The starting design was a 119-residue nanobody set against a largely helical patch of its target, an antitoxin Xre/MbcA/ParS-like toxin-binding domain-containing protein from Pseudomonadota.

Target sequence: MKRGQLICHCFLREALRAIRAAADQCGDLDRALFWYRNEPLPPFGYKTAEQLVSDGRTDDLLRYIASLETGAAG

Starting nanobody: QVKLQESGGGLVQPGGSLRLSCASSVPISSINTMGWYRQAPGKQRELVAGISSSGEIRYADSVKGRFTISRDDAKNTVFLQMNSLTTEDTAVYYCNAFLLRGGEIYDYWGQGTQVTVSS

This is the structural model for those sequences.
């Protein structure tokens, strides 16, 4: 099967969950995809969301994303 | 299918500059996020700079202030201007296109262009 350079990783489902959660928070899929790939997350040693998913830490990431929705004091 | 072709690599002395180009076979406005990555021998591939279709930009801390990512939608090309190069910047530089389409995540890579910083 030839599908170019499709991401064929066992974490595809988890990646989509994280991207959807981020997009639901910010209202913009392009921003969520950019964030997922590029934004280092200080609470996780500056790993990106993508790295956390690859490390099997999707539940930790989703809890973090949910904490941003609570409107923690700025 | 997205095909990416990097160019502009080469040998340069420390303190020098290079400009990398990444030509896309499709309109880059249709790609959610593009970026430059690099891989030095024996190291994992790492993000250098990313740019979204809406113009958001992110740099790795190690290149901030020295590298500039930009895009030219009319030429279907993303650029990386690299200034004040050091030997630590020696690596193969890869262009990447990252997008979500039809419920699937796609990740397209170029073949890479070698950048060597050596005195």

Every structure and binding effect here was computed, and none was measured. Residues are numbered sequentially along each chain, not by an antibody scheme.

The nanobody's CDR1 and CDR2 loops gathered around target D30, R31, L33 and F34, with salt bridges from binder E56 to target R31 and from binder R58 to target E39. Framework residues Y37 and L47 met the target's R37 and N38. CDR3 covered a hydrophobic stretch including target L6, I7, L12 and L16, while its D107 paired with target R37. Each candidate added mutations to the nanobody that was the best design so far.

## Candidate 1: E56S+F98Y

The first candidate changed two loops. In CDR2, E56 had bridged to target R31 and leaned on F34; in CDR3, F98 had rested against target I7, Y36 and R37.

The result was a large predicted loss, and the nanobody could no longer be placed reliably. Either mutation could have been responsible.

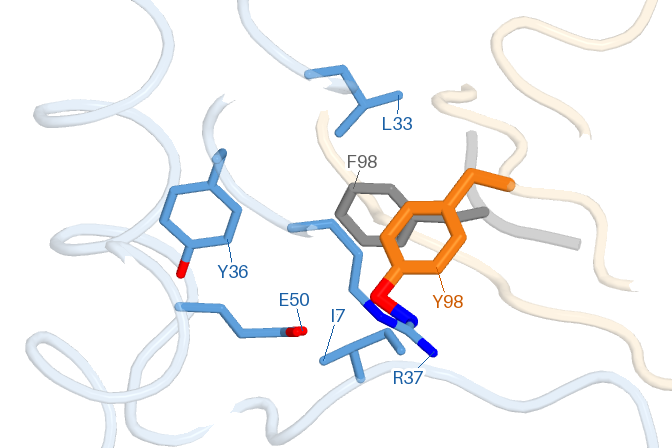
F98Y is shown near target I7, Y36 and R37, with the old side chain gray, the new one orange and target residues blue. Each close-up shows one of several predicted models, with close polar atoms joined by dashes; the text goes by what most predictions agree on, which may be fewer bonds.

## Candidate 2: N96G+Y106S

Both mutations shortened CDR3 side chains: N96 had hydrogen-bonded to target R37, and Y106 had lain against target L6.

Computed binding went down sharply. No dependable pose emerged, so lost contacts and a glycine-loosened backbone were only possible explanations.

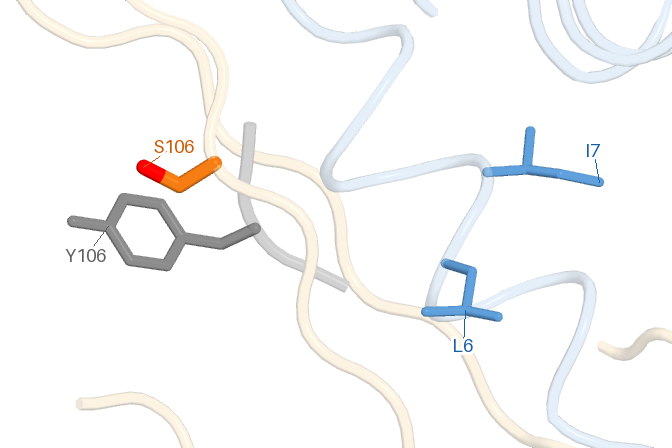
Y106S is shown beside target L6 and I7.

## Candidate 3: F98I

Here a lone isoleucine replaced the CDR3 ring that touched target I7, Y36 and R37.

This candidate scored far below the starting design and had no convincing placement. Isoleucine is also hydrophobic, so the site probably depended on the reach or flat face of phenylalanine.

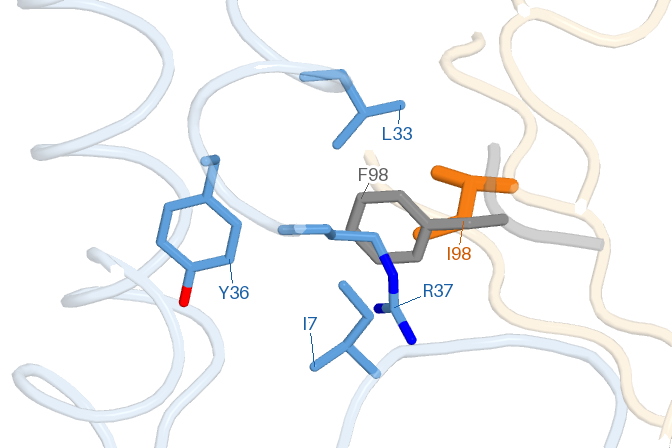
F98I is shown among target I7, L33, Y36 and R37.

## Candidate 4: E104P

Proline took the place of E104, a CDR3 residue lying against target L6.

The mutation was predicted to diminish binding greatly, and the pose became uncertain. Proline restricts the backbone and removes its amide hydrogen, which may have distorted the loop.

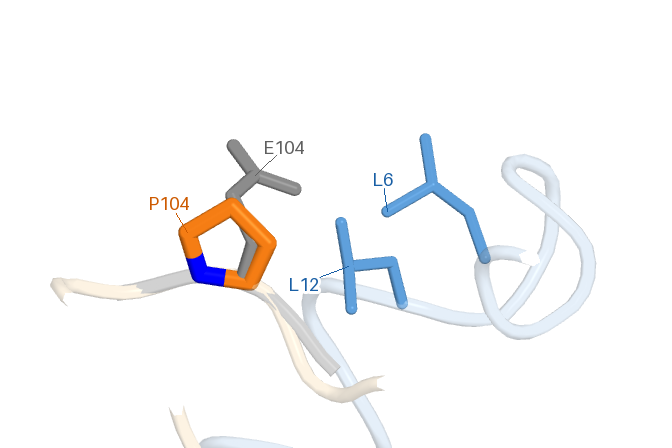
E104P is shown with target L6 and L12.

## Candidate 5: S52V+E56Y

Two CDR2 positions changed together. S52 had touched target F34, while E56 had contacted the same ring and formed a salt bridge with target R31.

Computed binding went up, making this the best design so far. V52 packed against target D30 and F34, and Y56 against R31 and F34. Binder S54 gained hydrogen bonds to target D28 and D30, and binder Y37 gained one to N38. In exchange, binder N96 lost its bond to target R37, and R58 left target N38 and P40. More nonpolar surface around F34 plausibly outweighed the lost salt bridge, though neither mutation could be credited alone.

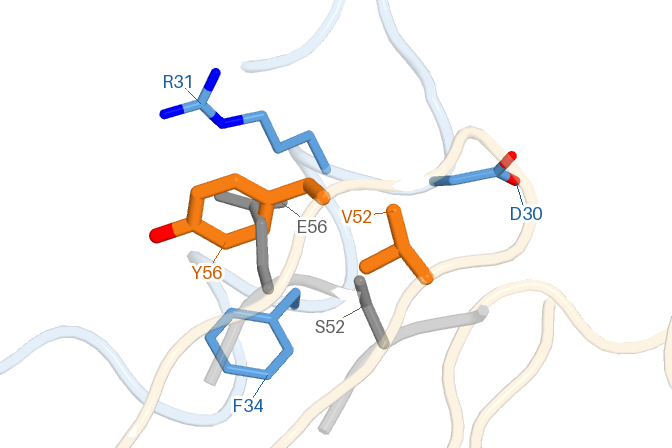
S52V+E56Y is shown against target D30, R31 and F34.

## Candidate 6: S53T

With V52 and Y56 carried forward, S53 in CDR2 only grazed target D30. Threonine kept its hydroxyl and added a methyl group.

This brought a predicted gain, and S52V+S53T+E56Y became the best design so far. T53 still hardly reached D30, but binder T33 now packed against target L33, and binder S54 against D30. The benefit may have been indirect, with the branched side chain settling the loop.

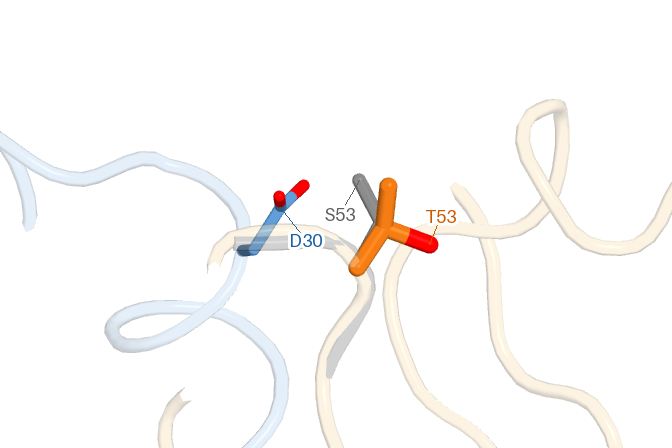
S53T is shown next to target D30.

## Candidate 7: I105V

In CDR3, I105 spanned target L12 and L16. Valine shortened it by one carbon.

The candidate scored below the best design so far. V105 kept L12 but lost L16, and binder L100 came away from target L33. The extra carbon was probably needed to cover both leucines, a helical turn apart.

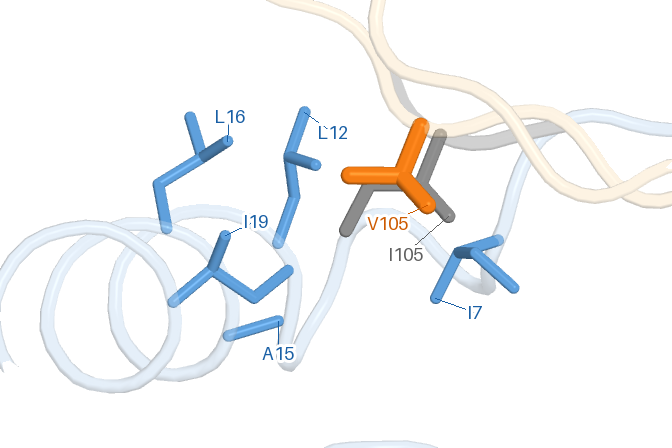
I105V is shown facing target L12, A15, L16 and I19.

## Candidate 8: D107E

D107 in CDR3 held a salt bridge with target R37. Glutamate offered the same charge on a longer arm.

A large predicted loss followed. Yet E107 kept the bridge and added a backbone hydrogen bond to target Q5, while binder T33 lost target L33. Those contacts hardly explained so large a drop; perhaps fitting the longer chain strained the interface.

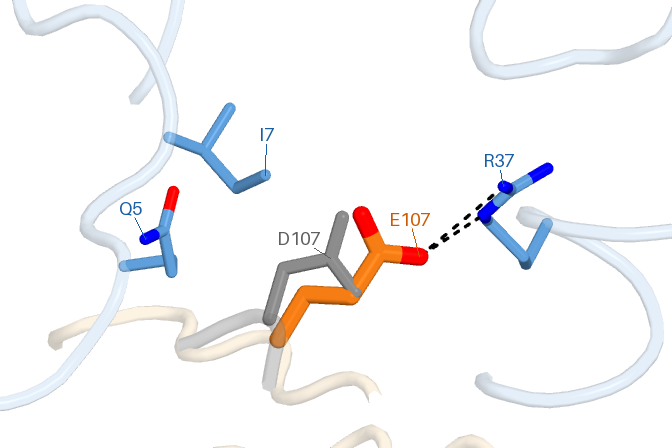
D107E is shown with target Q5, I7 and R37.

## Candidate 9: N32M

Methionine replaced N32 in CDR1, which had hydrogen-bonded to target D30 and sat against both D30 and L33.

Computed binding went down. M32 kept that packing and reached target L29, but the hydrogen bond was gone. Binder S54 also lost its hold on D30, and binder L100 on L33. A polar partner for the aspartate seemed worth more than added hydrophobic contact.

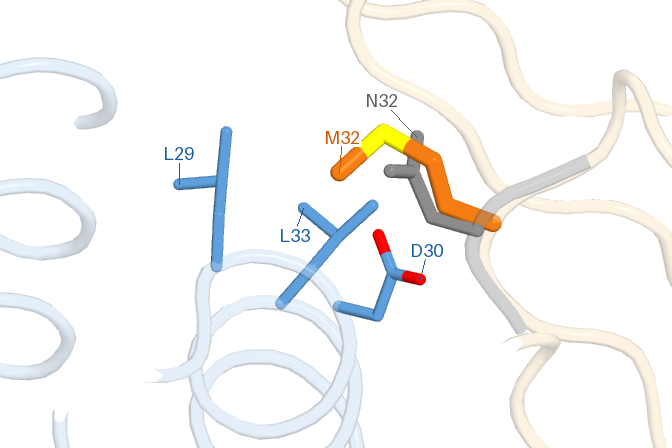
N32M is shown beside target L29, D30 and L33.

## Candidate 10: T33I

Next door in CDR1, T33 nestled against target L33 and F34. Isoleucine preserved its branching but traded the hydroxyl for a larger, nonpolar group.

This was predicted to diminish binding severely. I33 touched the same residues and binder N96 regained its bond to target R37, but binder S54 lost its hydrogen bonds to D28 and D30, and N32 stopped packing on target D30. The added bulk may have displaced these neighbours.

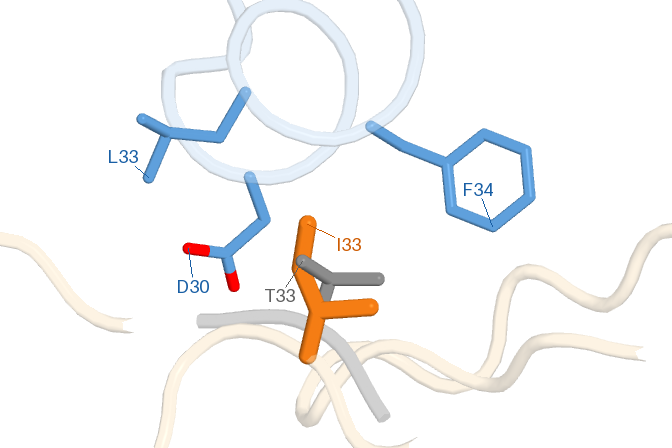
T33I is shown near target D30, L33 and F34.

## Candidate 11: Y106T

By now Y106 in CDR3 merely brushed target L6. It was exchanged for threonine.

The outcome was a predicted loss. T106 made no lasting contact with the target, and binder T33 slipped off target L33. The tyrosine may have helped shape CDR3, since its direct contact explained little.

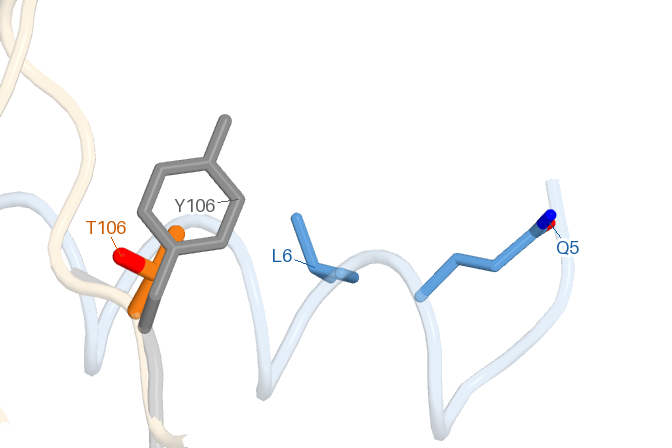
Y106T is shown alongside target Q5 and L6.

## Candidate 12: N96S+Y108F

These mutations lay at opposite ends of CDR3, where N96 skimmed target R37 and Y108 rested on target G4.

The pair scored below the best design so far. S96 still skimmed R37 and F108 still covered G4, so the contacts neither explained the drop nor singled out a mutation.

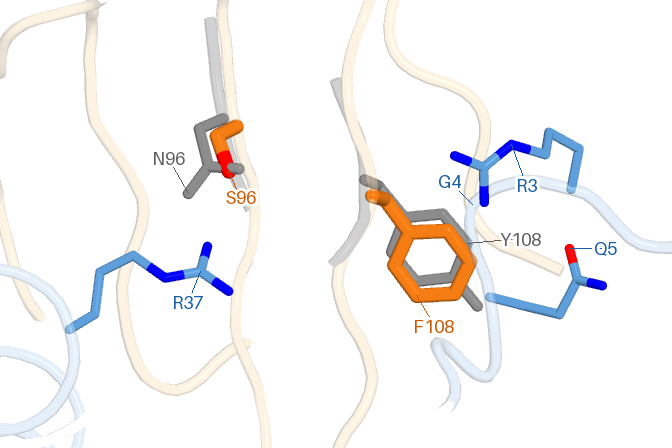
N96S+Y108F is shown with target R3, G4, Q5 and R37.

## Candidate 13: V52S+R58K

In CDR2, V52 went back to serine and R58 became lysine. The valine had contacted target D30 and F34; the arginine had lain against F34 and bridged to target E39.

Computed binding fell steeply. K58 preserved both contacts, but S52 touched only D30. Binder T33 and S54 also lost packing on target L33 and D30, respectively, and framework R45 came near the like-charged target K2. Thinner coverage of F34 was a plausible cause, though the two mutations were not separated.

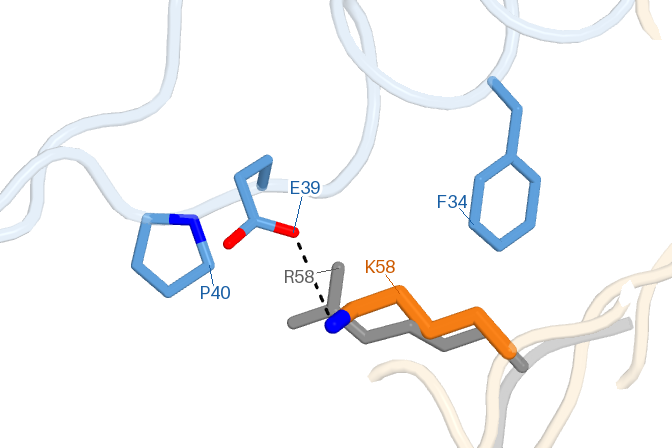
R58K is shown near target F34, E39 and P40.

## Candidate 14: T33F

An aromatic ring went in for the small CDR1 threonine that sat against target L33 and F34.

The predicted loss was large. Binder F33 kept both contacts and reached target R37, but S54 lost packing on target D30, and F98 on target Y36. As with isoleucine, a bigger residue here appeared to crowd out contacts elsewhere.

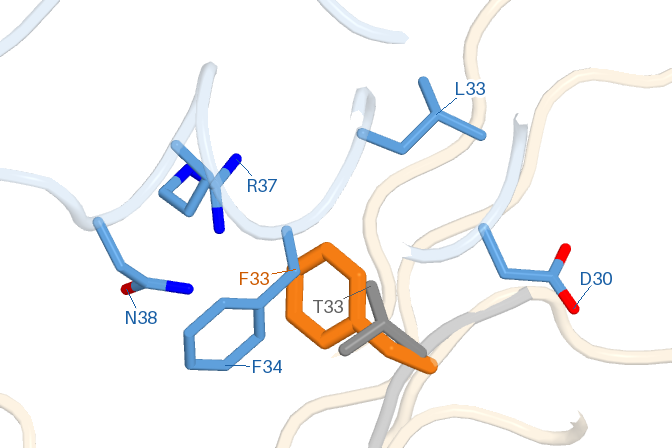
T33F is shown among target D30, L33, F34 and R37.

## Candidate 15: F98Y+G103P

Within CDR3, F98 lay against target L33, Y36 and R37, while G103 was just within reach of target L12 and L16. One gained a hydroxyl and the other became proline.

Together they scored far below the best design so far. Y98 lost Y36, P103 remained peripheral, and binder T33 and L100 lost target L33 and L16, respectively. A poorly accommodated hydroxyl would fit candidate 1 too, but the proline could also have bent the loop.

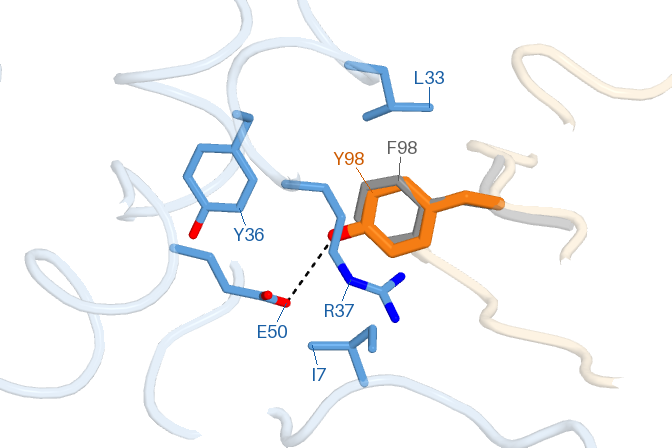
F98Y is shown against target L33, Y36 and R37.

## Candidate 16: Y108F

This time Y108, the CDR3 residue over target G4, lost its hydroxyl with no accompanying mutation.

Computed binding was essentially unchanged, and the tyrosine was retained. F108 covered G4 too, suggesting that the hydroxyl mattered little and that N96S was the likelier source of the loss in candidate 12.

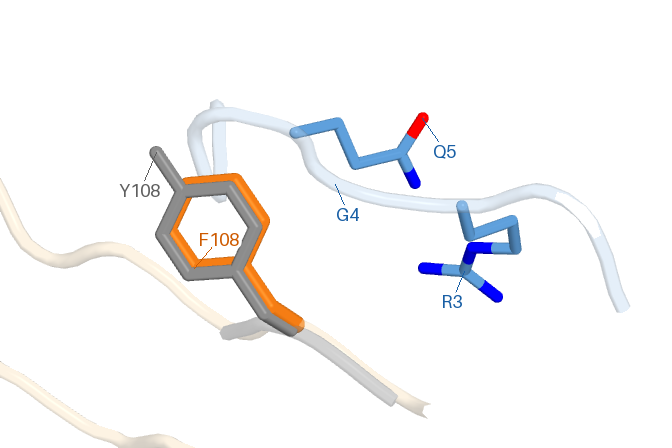
Y108F is shown beside target R3, G4 and Q5.

## Candidate 17: Y56S+E104R

Serine replaced the CDR2 tyrosine lying on target R31 and F34, while arginine reversed the charge of E104, a CDR3 residue in faint contact with target L12.

The combination was predicted to diminish binding greatly. S56 hydrogen-bonded to R31 but gave up the packing on both residues, and R104 settled against target L6. Removing the ring was a likely contributor, although the charge reversal could have shared the blame.

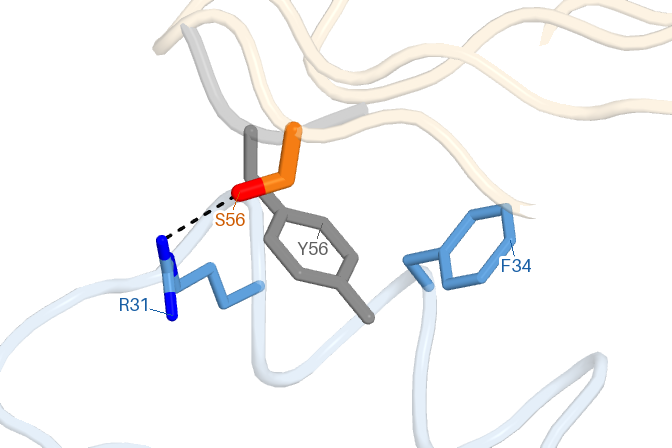
Y56S is shown with target R31 and F34.

## Candidate 18: V52S+E104R

The same charge reversal near target L12 was now paired with serine in place of V52, which had packed against target D30 and F34.

Computed binding went down. S52 hydrogen-bonded to D30 and still met F34, while R104 scarcely reached L12. Some starting contacts returned, including binder N96 with target R37, but binder T33 lost target L33 and framework Y37 lost its bond to N38. This partial reversion hinted that valine supported the newer arrangement, without isolating its effect.

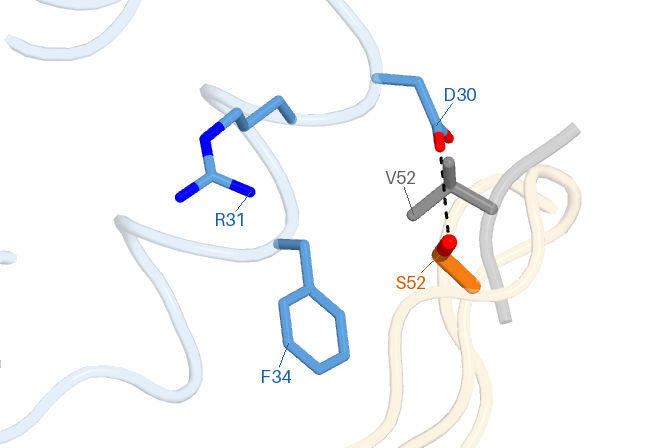
V52S is shown near target D30, R31 and F34.

## Candidate 19: Y56D+Y106G

Two binder tyrosines were replaced: Y56, which covered target R31 and F34, and Y106, which lightly touched target L6.

This gave a predicted loss. D56 formed a salt bridge with R31 but lacked the ring's packing, and G106 had no stable target contact. Binder S54 lost packing on target D30, and binder D107 sat near the like-charged target E50. The new bridge apparently could not make up for removing both rings.

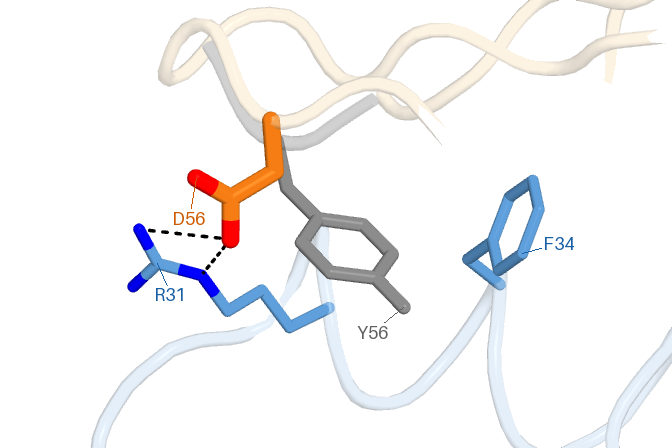
Y56D is shown beside target R31 and F34.

## The final design

The overall best was candidate 6, carrying S52V+S53T+E56Y, all in CDR2. It scored far above the starting design, and its interface was predicted with moderate confidence.

Final nanobody: QVKLQESGGGLVQPGGSLRLSCASSVPISSINTMGWYRQAPGKQRELVAGIVTSGYIRYADSVKGRFTISRDDAKNTVFLQMNSLTTEDTAVYYCNAFLLRGGEIYDYWGQGTQVTVSS

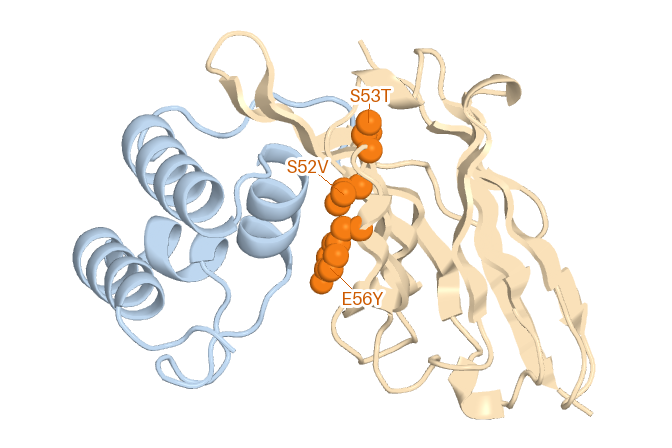
The whole final complex is shown with the target pale blue, the binder pale orange and the side chains of S52V+S53T+E56Y as orange spheres.

So what did this target want from a binder? The predictions favored close nonpolar packing around target F34, supplied by binder T33, L47, V52, Y56 and the long side chain of R58, which also paired with target E39. Valine at 52 with tyrosine at 56 did better than the original polar pair, even at the cost of a salt bridge. Beside that patch, target D28 and D30 were best served by hydrogen-bond donors, binder N32 and S54, with T53 probably helping indirectly.

In CDR3, the predictions favored phenylalanine at 98 against target L33, Y36 and R37, a full-length isoleucine at 105 across target L12 and L16, and the short acid D107 opposite target R37. Binder L100 completed that hydrophobic surface but was never varied, and either tyrosine or phenylalanine served at 108.

They argued against extra bulk at binder position 33, proline at 104 and possibly 103, and trimming Y106 or, probably, N96 simply because they made little contact. Even conservative swaps such as I105V and D107E lowered computed binding, so side-chain length appeared to matter along with chemistry.